Side-chain replacements in a minibinder against MraZ

The site on the transcriptional regulator MraZ poses a mixed chemical problem. Nonpolar side chains lie beside polar backbone groups on a strand, with charged residues around the margins, so a binder has to cover greasy surface while finding partners for any polar atoms it buries. All structures and binding outcomes here come from computation, not measurement.

Target sequence: MTQFRGKFINGLDKKGRCSVPALFRTRLAGEGLVLRRSTRHPCIEAWPTSAFEAEVSPKSPLDEPSEDDEFKAYALYSDTVDVTPDPDGRMILPADLIQFAKLSDSVAFLGRMDCIELWEPAAAEAQIEKARQALAEKARARAAAGSA

Starting binder, 70 residues: MSNKNKSKFERELEEALEENAEKLGPEIYELAKEQLKISIEYLKSLEEKSGKKPPEEAVKEQKEQFKNLQ

Backbone model:
Amino acid sequence: MTQFRGKFINGLDKKGRCSVPALFRTRLAGEGLVLRRSTRHPCIEAWPTSAFEAEVSPKSPLDEPSEDDEFKAYALYSDTVDVTPDPDGRMILPADLIQFAKLSDSVAFLGRMDCIELWEPAAAEAQIEKARQALAEKARARAAAGSA
Amino acid sequence: MSNKNKSKFERELEEALEENAEKLGPEIYELAKEQLKISIEYLKSLEEKSGKKPPEEAVKEQKEQFKNLQ
């Protein structure tokens, strides 16, 4: 199972070209990426093609239609872009995804185990800090409950 | 025949990688050297765009990447 961990900030040029972090690129093993807008965060999600296909088509067949299954299939086909990094690990981000994530001169690449998130760097730092604070609050609440 | 002089930020990033090198295996070390090239290219692009040396915070951010390699 491919796993992406860590945070890297790489440059983004005016043509939308950026490098996939070297430590993430080796995990791709030459696979392409499927890019899409995150539905939860102001970032781009980048999925290895095989991981994306596994998410869309689980072990259950798609011939059993549900409303949620149709929504996922429709949104995924209309809102995804295939890119293949070149041999040096560079790829070109579509302009509408750059605009959605409000990217300018750089991209923060966050490893999210199954995929990579591409963020505006200050927004990524804010999200990381928000998560740290939430975990700290949960830890204090758990400790207080155990003490009382 | 003189070598091209490295900038201050290039030397700082090289030092940051090498300060963490002992804890890296040879495979991760080679990937870190590739990432070092990416980091230097990024900072050079900032320098080219602004006509000034890269912001000190950008250099610091790039150096931090090498402290947490796994």

The binder's second helix runs across the target's strand residues F8 to G11 and the helical patch at A22, L23 and T26. Its third helix and terminal loop lie along the target's F8 and I9. Each mutant is compared with the parent, the best design up to that point.

The first mutant combines K49N and L69V, and computed binding goes down sharply. Binder K49 forms a salt bridge with target D105, which neutral asparagine gives up. In the terminal loop, the shorter valine keeps target L23 but loses F8, and binder Q65 drops its hydrogen bond to the target's I9 backbone. Either replacement could be responsible.

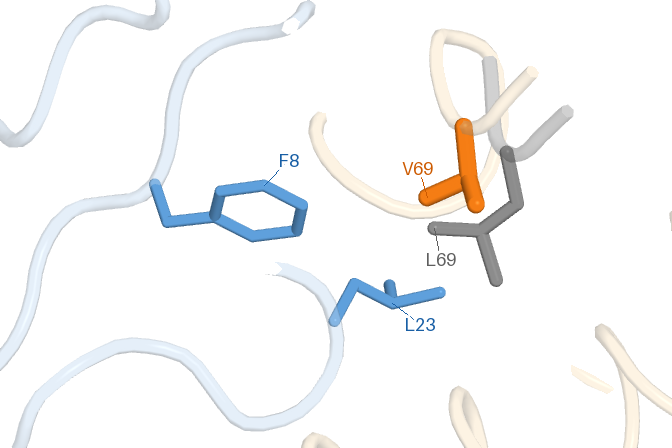
L69V beside target F8 and L23, with the old side chain gray, the new one orange and target residues blue. These views use one predicted model apiece and draw its polar contacts as dashes; a bond that most other predictions lack is treated as absent in the text.

L31S with Q65Y is predicted to diminish binding greatly. In the parent, L31 covers target L23 and T26, while Q65 lies against F8 and bonds to the I9 backbone. Serine offers little nonpolar surface and tyrosine lacks the amide, but the mutant cannot be placed reliably, so these explanations are tentative.

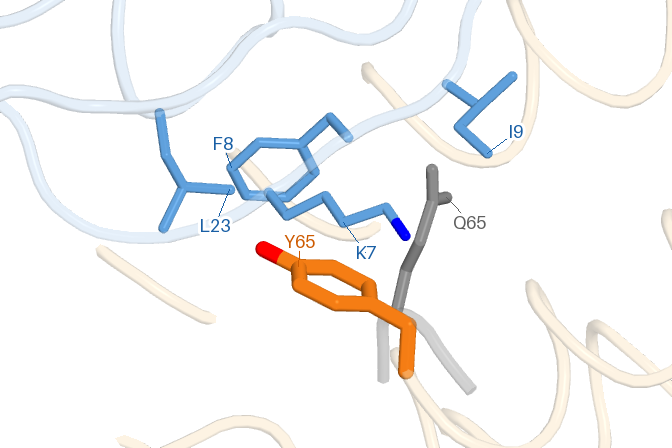
Q65Y overlaid on the parent's pose, near target K7, F8, I9 and L23.

With I38N and Q62V, computed binding falls steeply. Isoleucine in the second helix rests on target N10 and S19, whereas asparagine only grazes N10. Valine in the third helix cannot make glutamine's side-chain hydrogen bond to the target's I9 backbone. New contacts from binder E34 to target A22 and binder E61 to target K7 evidently do not compensate.

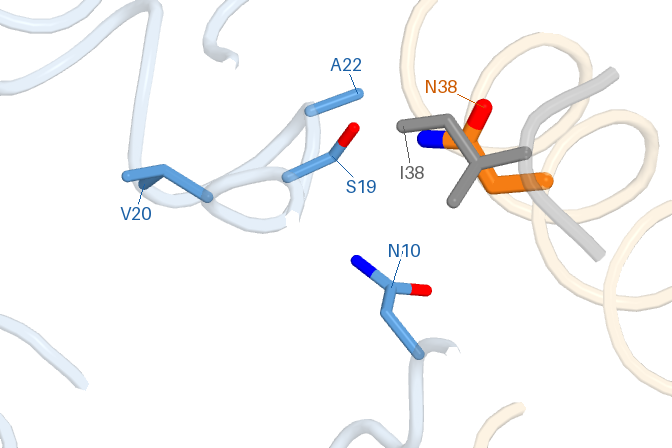
I38N with target N10, S19, V20 and A22.

L31V is predicted to boost binding. Leucine in the second helix meets target L23 and T26, while valine meets A22 and L23. The backbone of binder Q70 gains a hydrogen bond to target R27, and binder E34 loses its salt bridge to target R25. A compact nonpolar side chain may let the binder settle better against the target helix. This mutant becomes the parent.

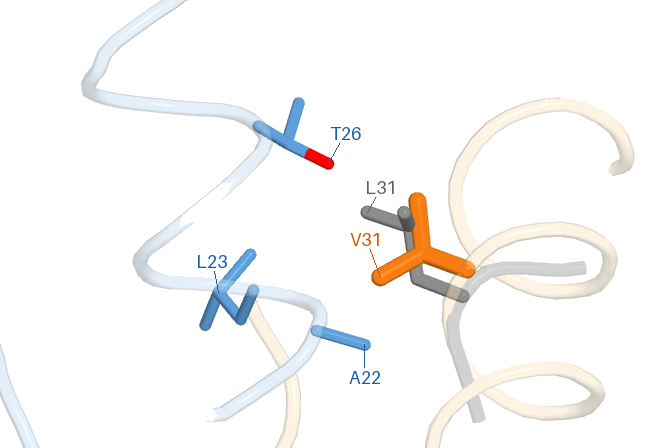
L31V with target A22, L23 and T26.

E34V leaves computed binding essentially unchanged. In the current parent, this second-helix glutamate only brushes target A22, and valine makes fuller contact there. The added nonpolar contact brings no evident benefit, and E34 stays.

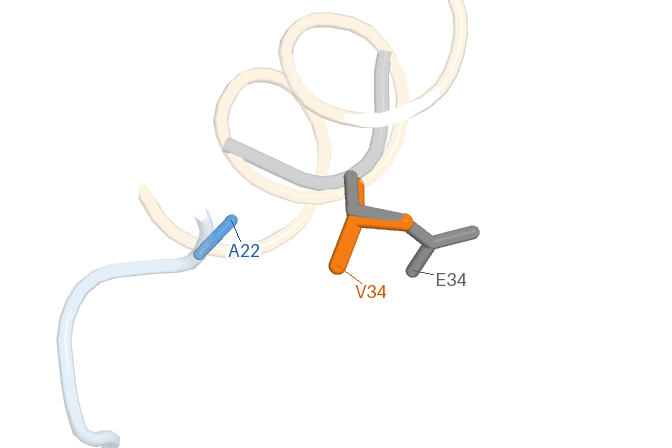
E34V next to target A22.

Pairing E61I with Q62F sends computed binding far down. In the parent's third helix, E61 lies against target I9 and forms a salt bridge with K7, and Q62 bonds to the I9 backbone. Neither new side chain can supply those polar interactions, a plausible reason why no dependable complex emerges.

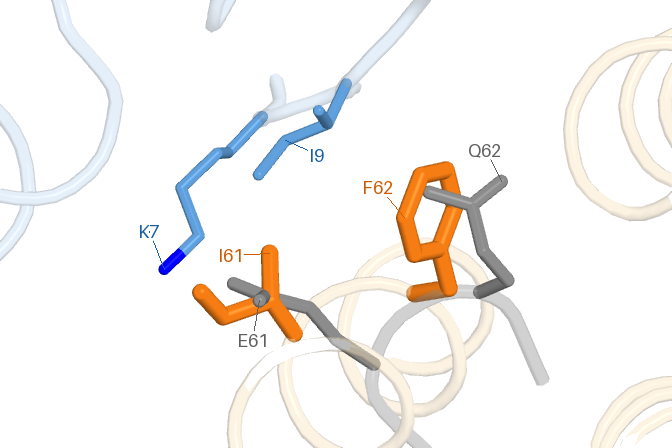
E61I and Q62F with target K7 and I9.

Q35L plus Q65W is predicted to diminish binding severely. Binder Q35, in the second helix, touches target F8 and hydrogen bonds to N10 and the A22 backbone. Leucine cannot make those bonds, and tryptophan puts a large ring where Q65 meets the target strand. The mutant's placement is uncertain, and the two effects cannot be separated.

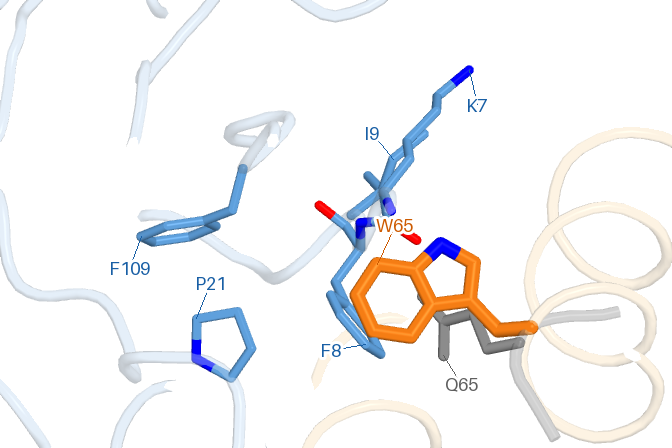
Q65W overlaid on the parent's pose, among target K7, F8, I9, P21 and F109.

For Y42W with E61H, computed binding drops a long way. Binder Y42 spreads from the second helix over target I9, N10, G11 and S106, a surface that may not accommodate the broader indole. Histidine also removes the negative charge facing target K7. No trustworthy arrangement is available to test either idea.

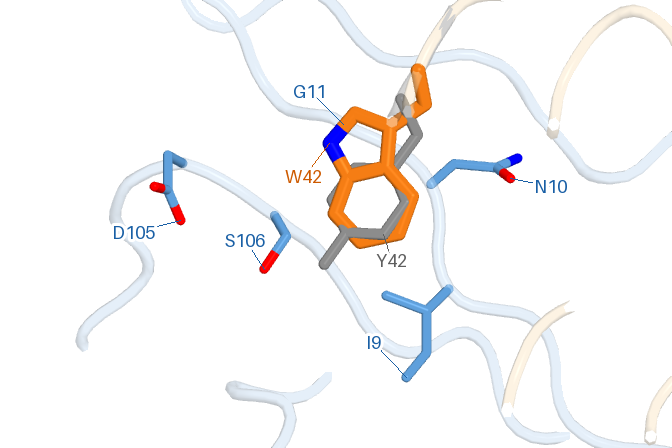
Y42W with target I9, N10, G11, D105 and S106.

Q62K alone is predicted to diminish binding. Lysine still hydrogen bonds to the target's I9 backbone, but nearby binder Q65 loses its own bond there. A longer, charged donor may fit the strand less well than a neutral amide, though the contacts do not settle the cause.

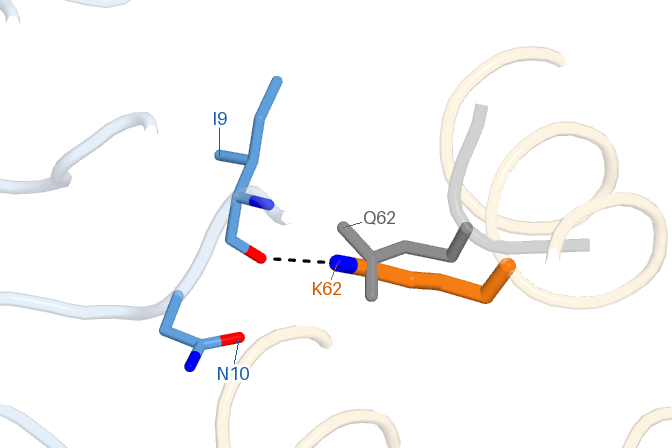
Q62K with target I9 and N10.

L69K brings a large fall in computed binding. The parent's loop leucine sits against target F8, whereas lysine finds no lasting contact, and the bond from binder Q70 to target R27 disappears. The charged tip probably favors water over this nonpolar patch, loosening the binder's tail.

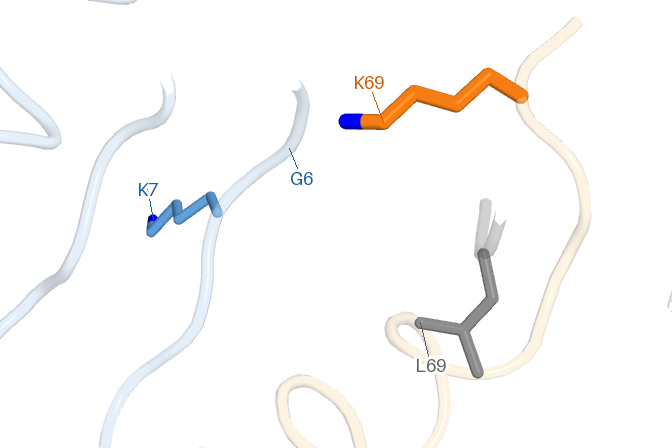
L69K near target G6 and K7, with the parent overlaid on the mutant's pose.

Computed binding also goes down heavily with E61N and Q62Y, and the mutant has no reliable placement. Both side chains remain polar, but asparagine lacks the charge that pairs with target K7, and tyrosine's hydroxyl sits on a long, rigid ring that may be poorly positioned for the target's I9 backbone.

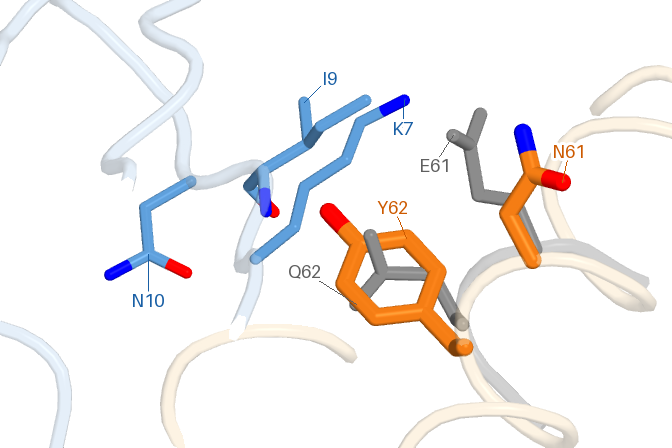
E61N and Q62Y overlaid on the parent's pose, near target K7, I9 and N10.

L69A is predicted to diminish binding substantially. Alanine loses leucine's contact with target F8 and only skims L23, and binder Q70 again lets go of target R27. Taken with lysine, this suggests that the loop position needs both reach and nonpolar character.

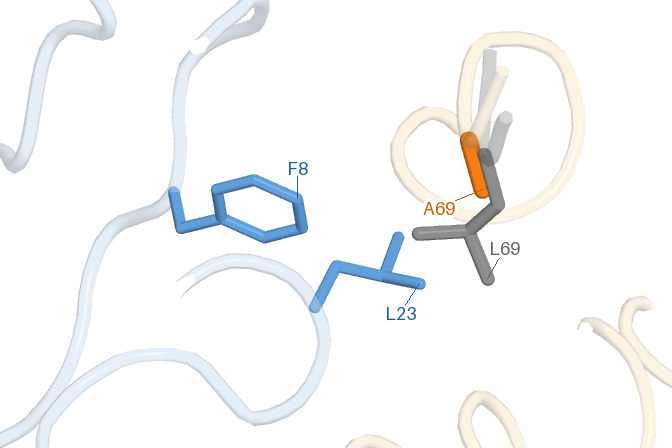
L69A with target F8 and L23.

I38L together with Q62F lowers computed binding drastically. Leucine keeps isoleucine's size but shifts the branch point over target N10 and S19, while phenylalanine removes the donor to the target's I9 backbone. The complex is too uncertain to read, and because Q62F accompanies it, I38L cannot be judged separately.

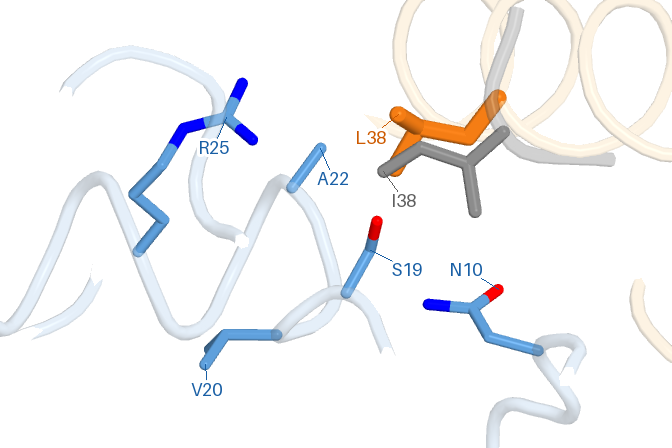
I38L with target N10, S19, V20, A22 and R25.

Q35S with Y42W is predicted to diminish binding by a wide margin. Serine is probably too short to span target N10 and the A22 backbone as glutamine does, and tryptophan again enlarges the ring over target I9 to G11. Without a credible modelled complex, both remain conjectures.

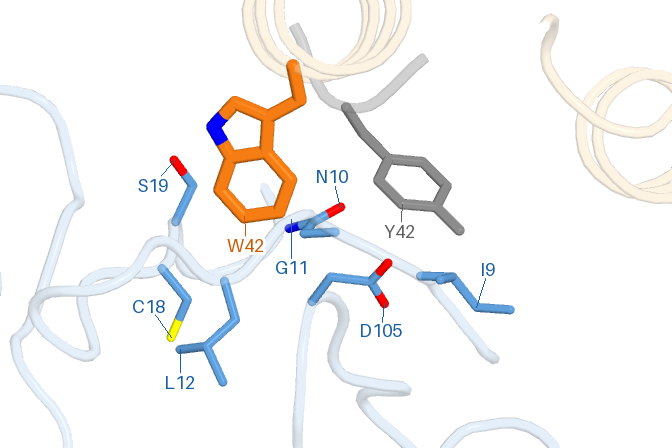
Y42W overlaid on the parent's pose, among target I9, N10, G11, L12, C18, S19 and D105.

With E41S and L69M, computed binding goes up. Serine in the second helix gives up glutamate's salt bridge to target R90 and makes no regular contact. Methionine reaches both target F8 and L23, where the parent's leucine meets only F8. Its long, flexible, nonpolar chain is a plausible source of the gain, although neither replacement is tested alone. Binder Q65 loses its bond to the target's I9 backbone, so that bond appears dispensable here. Both replacements pass into the new parent.

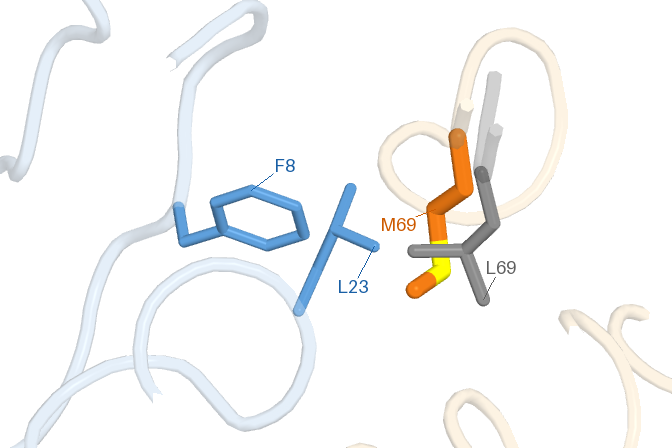
L69M with target F8 and L23.

Q62N is predicted to diminish binding. Asparagine keeps the amide but is one carbon shorter, so the hydrogen bond to the target's I9 backbone gives way to a glancing contact. Alongside the lysine result, this points to a preference for an amide of glutamine's length.

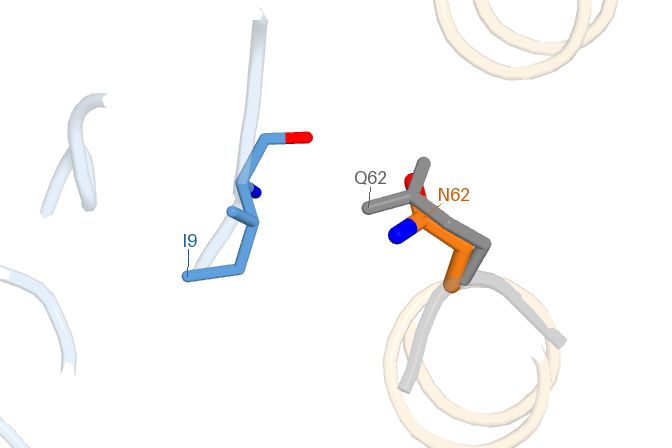
Q62N beside target I9.

V31F with I38T takes computed binding down sharply. In this parent, V31 nestles against target A22, L23 and T26, where a phenyl ring may be too bulky. Threonine keeps isoleucine's branching but offers less nonpolar surface to target N10 and S19. The mutant's position is unresolved, so neither cause is established.

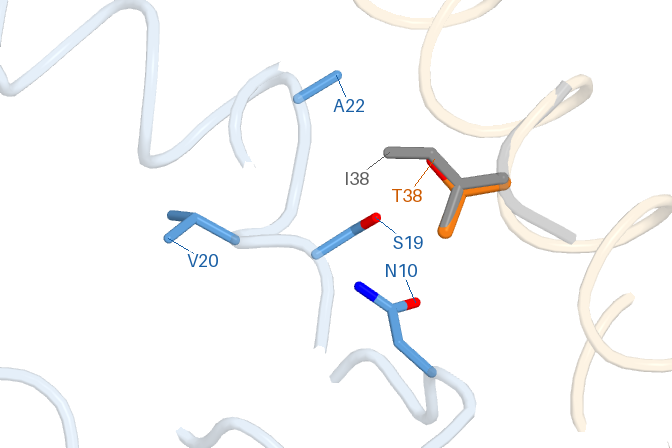
I38T overlaid on the parent's pose, near target N10, S19, V20 and A22.

The best design overall carries L31V, E41S and L69M. It is predicted to bind far better than the starting binder, and its interface is modelled with confidence.

Final sequence: MSNKNKSKFERELEEALEENAEKLGPEIYEVAKEQLKISISYLKSLEEKSGKKPPEEAVKEQKEQFKNMQ

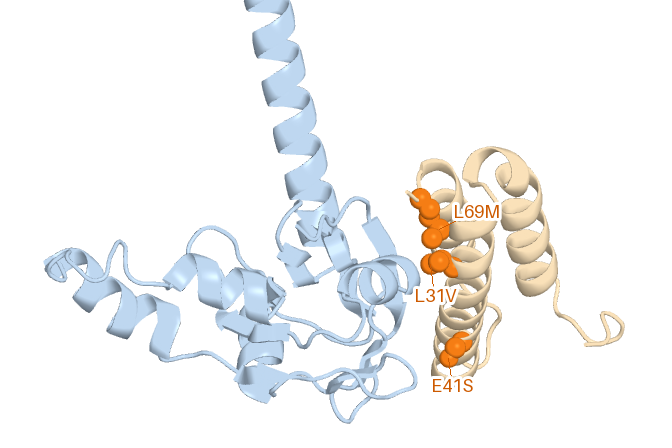
The final complex, with the target pale blue, the binder pale orange and side chains that differ from the start as orange spheres.

The predictions favor a binder that covers this target's nonpolar patch with well-sized side chains: compact valine at binder position 31 against target A22, L23 and T26, and a long nonpolar residue at 69, such as methionine, against target F8 and L23. They favor glutamine at 62 for the target's I9 backbone. The best design also retains Q35 bonding to target N10 and the A22 backbone, I38 over N10 and S19, Y42 over I9 to G11 and S106, and Q65 against F8, though the evidence for these comes only from paired replacements. Its Q70 backbone bonds to target R27.

The salt bridges to target R25 and R90 appear expendable, and extra nonpolar contact from binder position 34 makes no predicted difference. The predictions argue against a tiny or charged residue at 69 and against asparagine or lysine at 62. They also suggest caution with new aromatic bulk at 31, 42, 62 or 65, since every paired mutant that introduces it loses a reliably modelled complex.